# Editing a minibinder against a restriction endonuclease R subunit

The target is restriction endonuclease subunit R from Bacteroidota, possibly just one domain of it.

Target sequence: MIPDYTFETKVINSKEYLFDELRKKWLRLTPEEIIRQNCWKYLHFEKKYPKSLMIVEKQITINKLKKRFDLLIYNNHGQPEMIIECKAPSIKINEKVLNQILNYQYKIKAKYLLVSNGLESYCLKINLDQKKVEYLEEIPSCDFFN

Starting minibinder, 67 residues: QLTLEEVEKALEKPASKRARRLAEILYRFYKRVLEAAKGGGKGSIITIIRLEIMQEFFRQMVEQANQ

The two are predicted to dock like this:
Amino acid sequence: MIPDYTFETKVINSKEYLFDELRKKWLRLTPEEIIRQNCWKYLHFEKKYPKSLMIVEKQITINKLKKRFDLLIYNNHGQPEMIIECKAPSIKINEKVLNQILNYQYKIKAKYLLVSNGLESYCLKINLDQKKVEYLEEIPSCDFFN
Amino acid sequence: QLTLEEVEKALEKPASKRARRLAEILYRFYKRVLEAAKGGGKGSIITIIRLEIMQEFFRQMVEQANQ
Repeated sequence: MIPDYTFETKVINSKEYLFDELRKKWLRLTPEEIIRQNCWKYLHFEKKYPKSLMIVEKQITINKLKKRFDLLIYNNHGQPEMIIECKAPSIKINEKVLNQILNYQYKIKAKYLLVSNGLESYCLKINLDQKKVEYLEEIPSCDFFN
Repeated sequence: QLTLEEVEKALEKPASKRARRLAEILYRFYKRVLEAAKGGGKGSIITIIRLEIMQEFFRQMVEQANQ
């Protein structure tokens, strides 16, 4: 379970916004965006991943289709470390969600995959060169500076 | 070489609730992808890599269940 964090919020024209510290801009306050913010804050404050190595909602091209991943963390060698797919709490983690993150993994080839709706979270460690895929009971802490 | 029967048998063995939940979700997806492959359709390279990831996940799960 990903904890709840606090956000800067404001109301513009009767609509609620939150401040995204990673992109330095105001976003519509939605349940999915809340989970995305909680996820990167958990990864940063509890698991010690640097904010400067996090990329949010970047467009990539997969098989001639434009896709957008939610969150990617690089390691300190410039390699993809973790892909994160965030969903609103009302969305059950199912095969459609897993299909999305596996599509991104094809292109990005991260060491870890994380899917979360804030209530359920699943993390895999992937090393296809060694033919190993491992379910992790706990999200790994950053080890870039050890 | 890993069969659906071997995966189903391993799902019956003790595992963490979250690991079992993920395995059940992946099992439904894996089964659909295998049926599509039997139908003579060639998967894209993306489909092949997704199958590889799922196969290694289930291989590890079966190995843990047999220890």

The site spans a target helix, running from about E95 to Y106, and neighbouring strands bearing Y122, L124, V133 and Y135. Its centre is hydrophobic, with E95, E120, K131 and E137 around the rim. The binder covers it with its second and third helices.

All structures and binding outcomes here are computational predictions, and none has been measured. Each mutant is built on the best design so far, the reference, and compared with it. Edited residues always belong to the binder, and the partners they touch to the target.

## R18->E/R21->A/L22->M

On the second helix, R18 and R21 form salt bridges to target E137 and E120 while resting on Y122. L22 sits among L98, Y122, L124 and Y135. The mutant underperforms badly in silico and has no reliable pose. Losing both bridges and placing an acid beside E137 probably hurts, though the methionine may contribute.

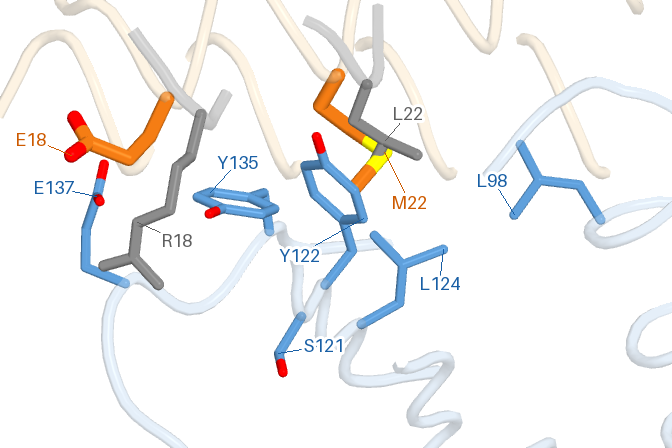
L22->M and R18->E, overlaid on the earlier pose near target Y122, Y135 and E137, with old side chains gray, new ones orange and target residues blue. Dashes in these pictures mark polar contacts in a single prediction; some don't hold up in repeat predictions, and the text doesn't count them.

## A19->M/I46->E

A19 touches target Y135, while I46, on the third helix, lies against target I62, N63, N103 and Y106. The predicted effect is negative, and the binding mode is uncertain. A carboxylate may be costly to shield from water where an isoleucine fitted.

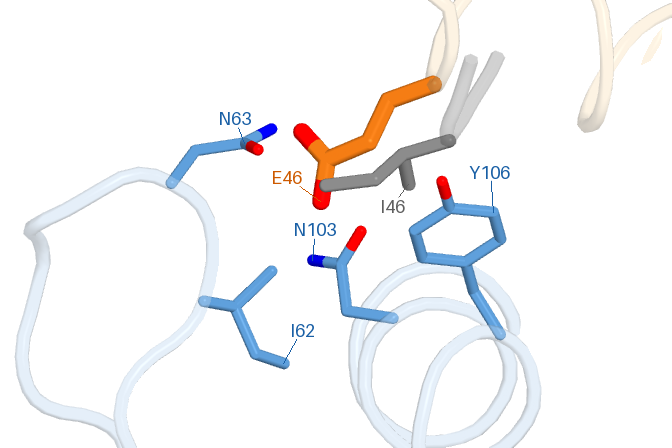
I46->E beside target I62, N63, N103 and Y106.

## I46->E/E56->W

The same edit at 46 now accompanies one at E56, which lies along target K131 and V133. This pair underperforms by a wide margin in silico. There is no dependable pose to inspect, but the recurring glutamate at 46 is a suspect.

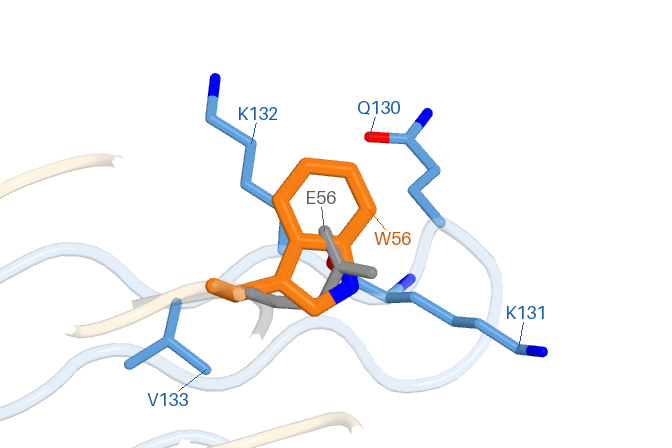
E56->W near target K131, K132 and V133.

## A19->M/I46->E/R50->H

Alongside the edits at the Y135 and Y106 contacts, this mutant replaces R50, which hydrogen-bonds to target N99 and N103 and leans on L102. The predicted effect is strongly negative, with placement unresolved. It fares worse than A19->M/I46->E alone, suggesting that histidine substitutes poorly for arginine in this background.

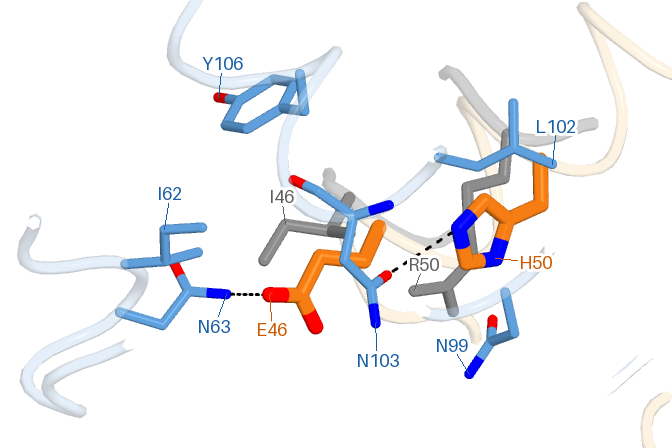
R50->H and I46->E near target N63, N99, N103 and Y106.

## R21->M/L22->A/I49->Q

R21 pairs with target E120, L22 fills the hydrophobic centre, and I49 rests on Y106. In silico the mutant underperforms severely and finds no convincing pose. Alanine would leave a hollow at 22, and the other edits remove a charge pair and a nonpolar contact.

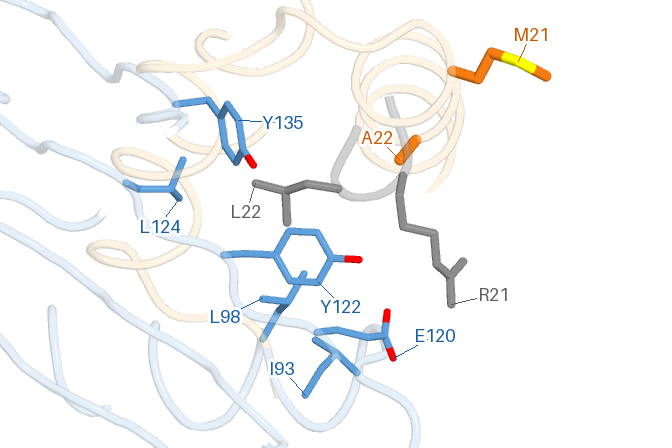
L22->A and R21->M on the earlier pose, by target L98, E120, Y122 and Y135.

## R18->K/I25->L/E56->Q

These conservative edits affect R18, which grips both the side chain and backbone of target E137; I25, against N94, E95 and L98; and E56, beside K131 and V133. The predicted effect is large and negative, leaving the pose in doubt. Shape may matter: lysine lacks arginine's forked hydrogen-bonding group, and leucine branches differently from isoleucine.

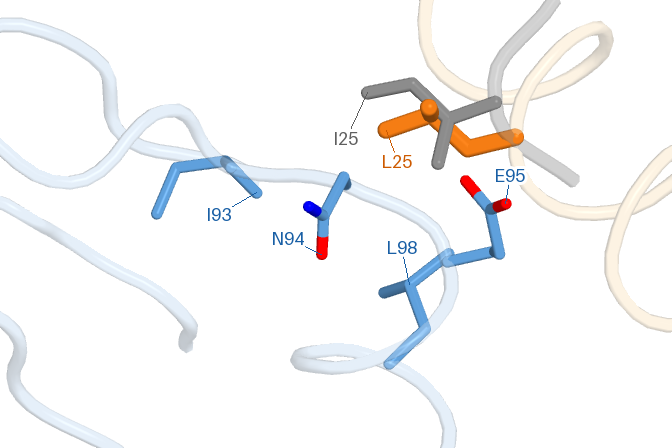
I25->L beside target N94, E95 and L98.

## L26->F/I46->L

L26 touches target L98, and I46 occupies the spot between N63 and Y106. The mutant underperforms in silico, without a trustworthy pose. Both positions stay nonpolar, so I suspect a poorer steric fit at one or both.

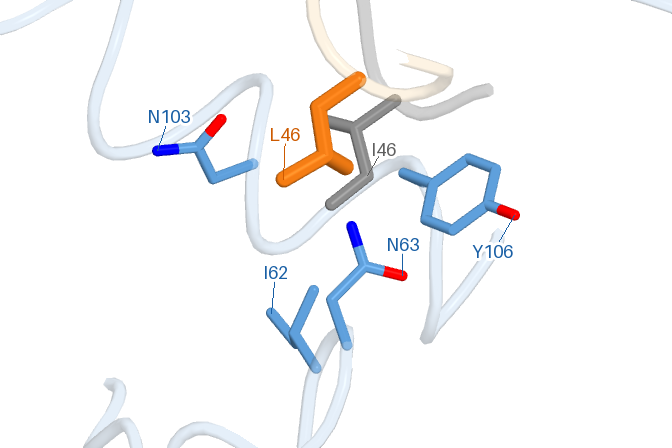
I46->L near target I62, N63, N103 and Y106.

## A19->M/I53->Y

The edit beside target Y135 is paired with one at I53, which nestles among L102, I126, L128 and V133. Here the predicted effect is negative and the docking ambiguous. Tyrosine may be too large and polar for that aliphatic pocket.

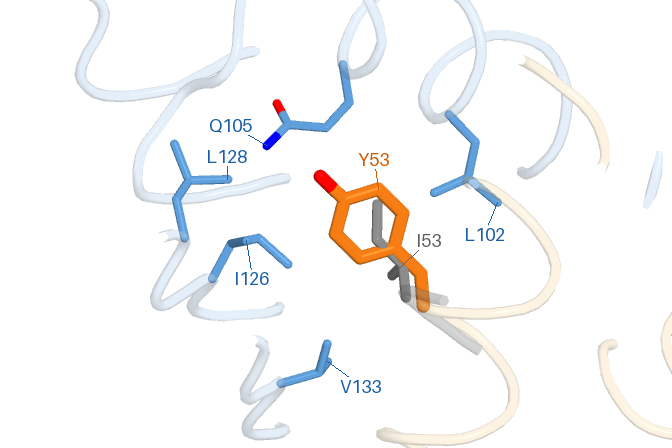
I53->Y among target L102, I126, L128 and V133.

## I25->F/I49->F/F57->D

I25 and I49 meet opposite ends of the target helix, while F57 covers L124 and V133. The combination underperforms heavily in silico and yields no credible pose. Aspartate on a hydrophobic patch is the likeliest cause, though the added rings are not tested separately.

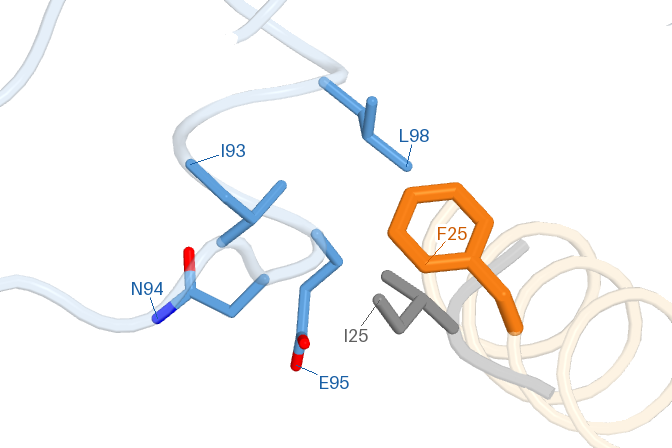
I25->F, overlaid on the earlier pose by target N94, E95 and L98.

## A19->M/R50->N/Q60->H

A19 touches target Y135, R50 bonds to N99 and N103, and Q60 meets only E134. This mutant outperforms the reference by a wide margin in silico and replaces it.

M19 stays on Y135, and N50 keeps L102 and the bond to N103 while giving up N99. H60 lies along V133, E134 and Y135 and hydrogen-bonds to the Y135 backbone. That firmer hold on the strand could explain the gain, but credit belongs to the set. M19 is evidently acceptable here, which points to its partner edits in the earlier losses.

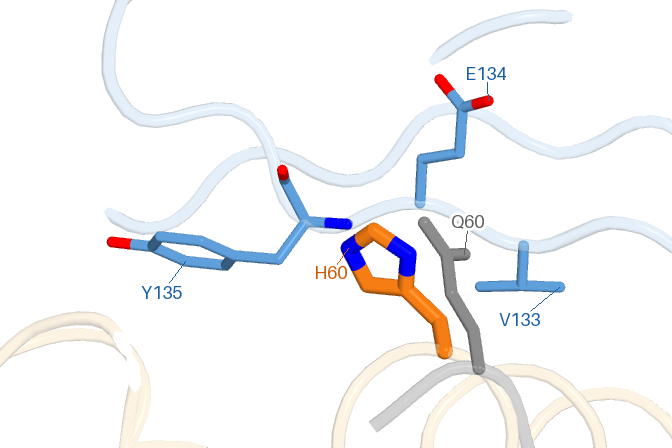
Q60->H along target V133, E134 and Y135.

## F29->L/E56->W

In the new reference, F29 contacts target E95 and N99, with a backbone hydrogen bond involving E95. E56 lies against K131 and V133. The predicted effect is positive, and both edits are carried forward.

L29 loses that bond but adds L98, while W56 spreads across L128, K131, K132 and V133. Binder M54 now reaches L102 and R59 bonds to the K131 backbone, although I53 loses L128. The broad indole plausibly buries more surface. Its earlier poor showing may therefore reflect the accompanying I46->E.

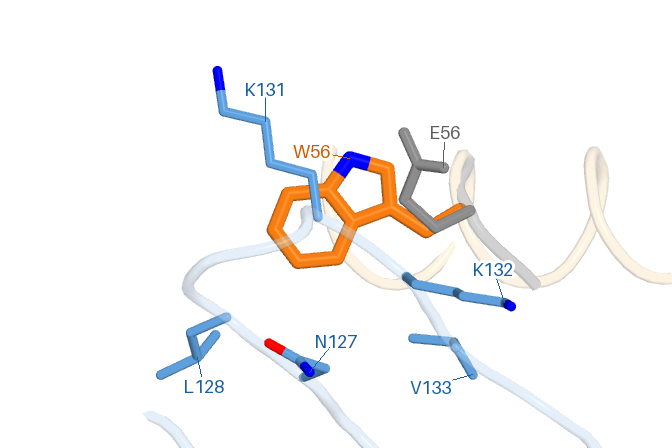
E56->W by target L128, K131, K132 and V133.

## R21->L/N50->F

R21 supplies the bridge to target E120, and N50 the hydrogen bond to N103. The mutant underperforms sharply in silico, with no well-defined pose. Neither replacement can satisfy those polar partners, and the ring may crowd the target helix.

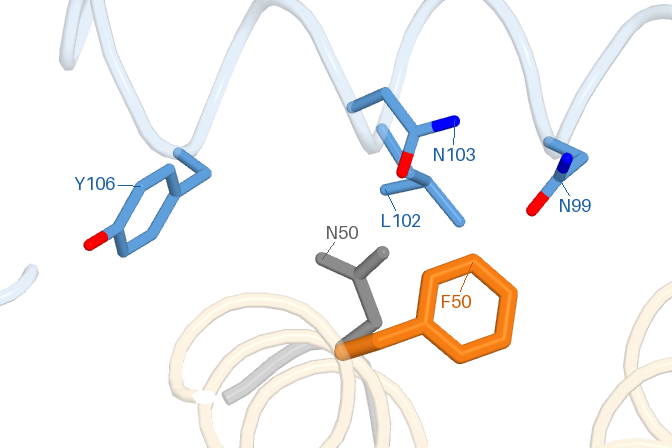
N50->F near target N99, L102, N103 and Y106.

## R21->L/L29->R/R59->G

Besides R21's link to target E120, these edits affect L29, against E95, L98 and N99, and R59, bonded to the K131 backbone. The predicted effect is strongly negative and the orientation uncertain. Two polar links are removed, a charge approaches L98, and glycine may loosen the third helix.

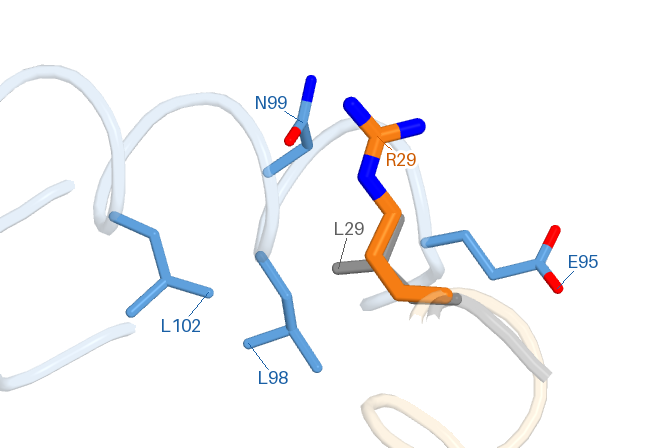
L29->R on the earlier pose, near target E95, L98 and N99.

## R21->N/L26->Y/N50->R

R21 contacts target E120 and Y122, L26 meets L98, and N50 touches L102 and N103. In silico this mutant underperforms markedly.

N21 loses the salt bridge and only grazes Y122. Y26 reaches L124 as well as L98, and R50 recovers its bond to N99. Those added contacts do not explain the decline; the missing bridge or a hydroxyl pushed into the hydrophobic centre might.

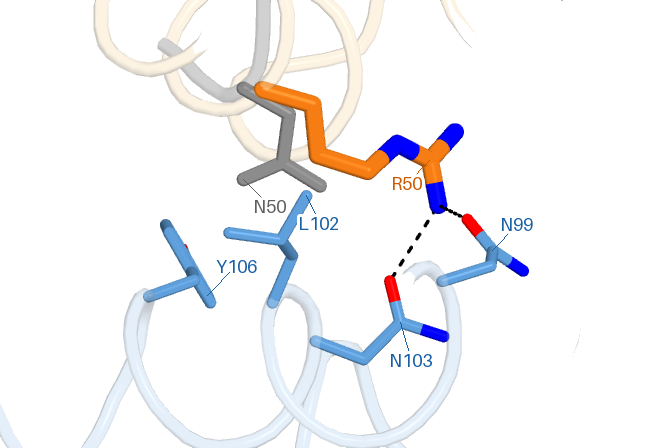
N50->R beside target N99, L102 and N103.

## L26->P/R59->K

L26 rests on target L98, and R59 bonds to the K131 backbone. The predicted effect is negative and large, and no pose is secure. Proline in the middle of the second helix probably distorts the surface it presents to the target.

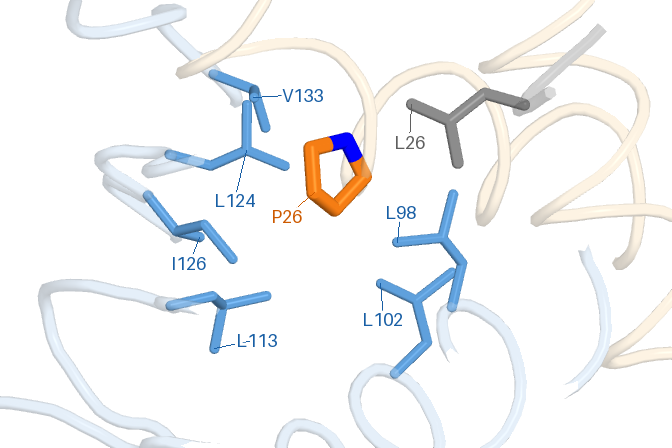
L26->P, overlaid on the earlier pose near target L98, L102 and L124.

## N50->W/F57->W

N50 sits against target L102 and N103, and F57 against L124 and V133. The double tryptophan underperforms substantially in silico and cannot be placed reliably. These more central positions may have less room for an indole than the rim at 56.

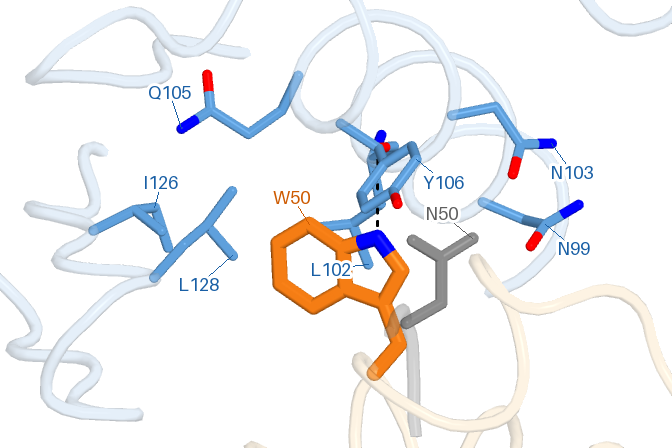
N50->W near target N99, L102, N103 and Y106.

## I45->P/I49->F

Both isoleucines, early in the third helix, touch only target Y106. The mutant outperforms the reference in silico and takes its place.

P45 keeps Y106, while F49 spans Q105, Y106 and L128. The ring plausibly links the target helix to the neighbouring loop, and proline is generally easier to accommodate near a helix's start. Neither edit is isolated, but the earlier loss with F49 now looks more attributable to I25->F or F57->D.

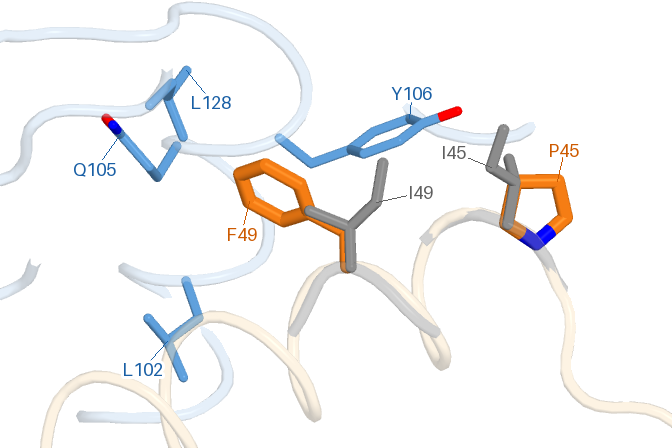
I49->F and I45->P by target Q105, Y106 and L128.

## F57->K/H60->R

F57 covers target L124 and V133, and H60 follows the strand from V133 to Y135. The predicted effect is severely negative, with no clear binding mode. Like aspartate before it, lysine puts a charge on a nonpolar patch, and arginine may not reproduce histidine's fit.

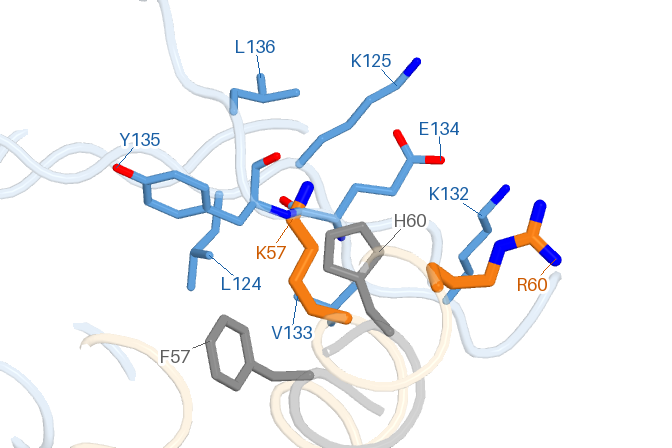
F57->K and H60->R on the earlier pose, near target L124, V133, E134 and Y135.

## L22->H/P45->I

L22 contacts target L98, Y122, L124 and Y135, and P45 touches Y106. This mutant underperforms greatly in silico.

H22 keeps the tyrosines but loses both leucines, while I45 still meets Y106. Elsewhere, binder I46, I53 and F57 gain contacts, but R18 leaves Y122, H60 leaves V133, and R59 loses its bond to K131. A polar ring probably fills the centre poorly, though undoing the proline may also cost something.

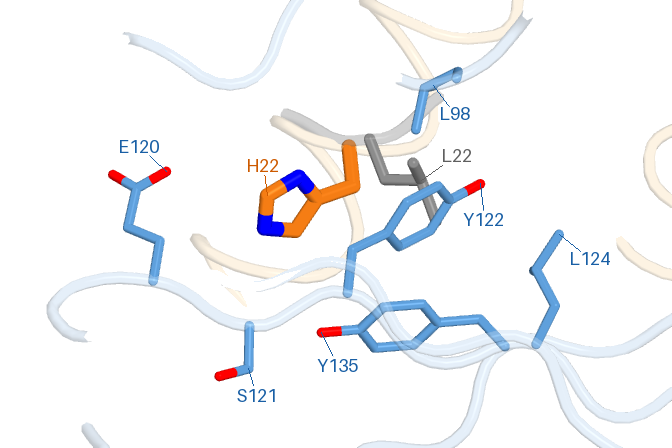
L22->H among target L98, Y122, L124 and Y135.

## The resulting design

The best design carries A19->M/F29->L/I45->P/I49->F/R50->N/E56->W/Q60->H. It far outperforms the starting binder in silico, and its interface is confidently predicted.

Its sequence: QLTLEEVEKALEKPASKRMRRLAEILYRLYKRVLEAAKGGGKGSPITIFNLEIMQWFFRHMVEQANQ

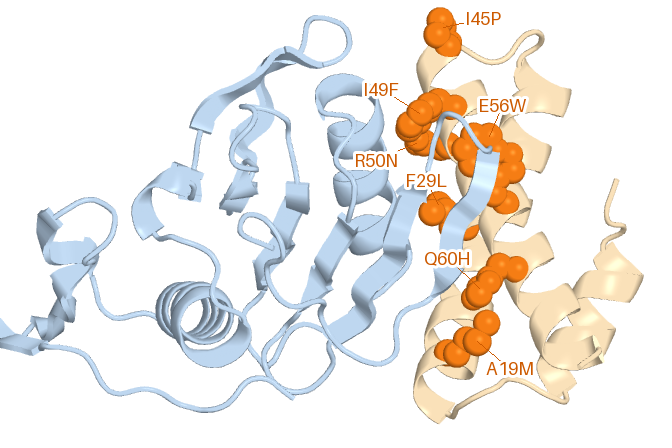
The whole final complex, with the target pale blue, the binder pale orange and side chains that differ from the start as orange spheres.

## What the predictions favor against this target

Every mutant combines edits, so preferences at single positions are inferences. The predictions favor a closely fitted nonpolar centre: binder L22, I25, L26 and L29 around target L98, I53 against L102 and I126, and F57 over L124 and V133. At the acidic rim they favor keeping R18 and R21, paired with target E137 and E120.

Larger side chains look best at the edges, with binder M19 on Y135, F49 by Y106 and W56 across L128 and K131. Nearby, nonpolar P45 and I46 cover Y106. The favored polar contacts include a compact N50 bonded to target N103, and R59 and H60 bonded to the backbone of the strand from K131 to Y135.

The changes to avoid, on these predictions, are removing the rim arginines, putting charge at 46 or 57, shrinking L22 or making it polar, forcing bulky rings into 26, 50 or 53, and placing proline mid-helix.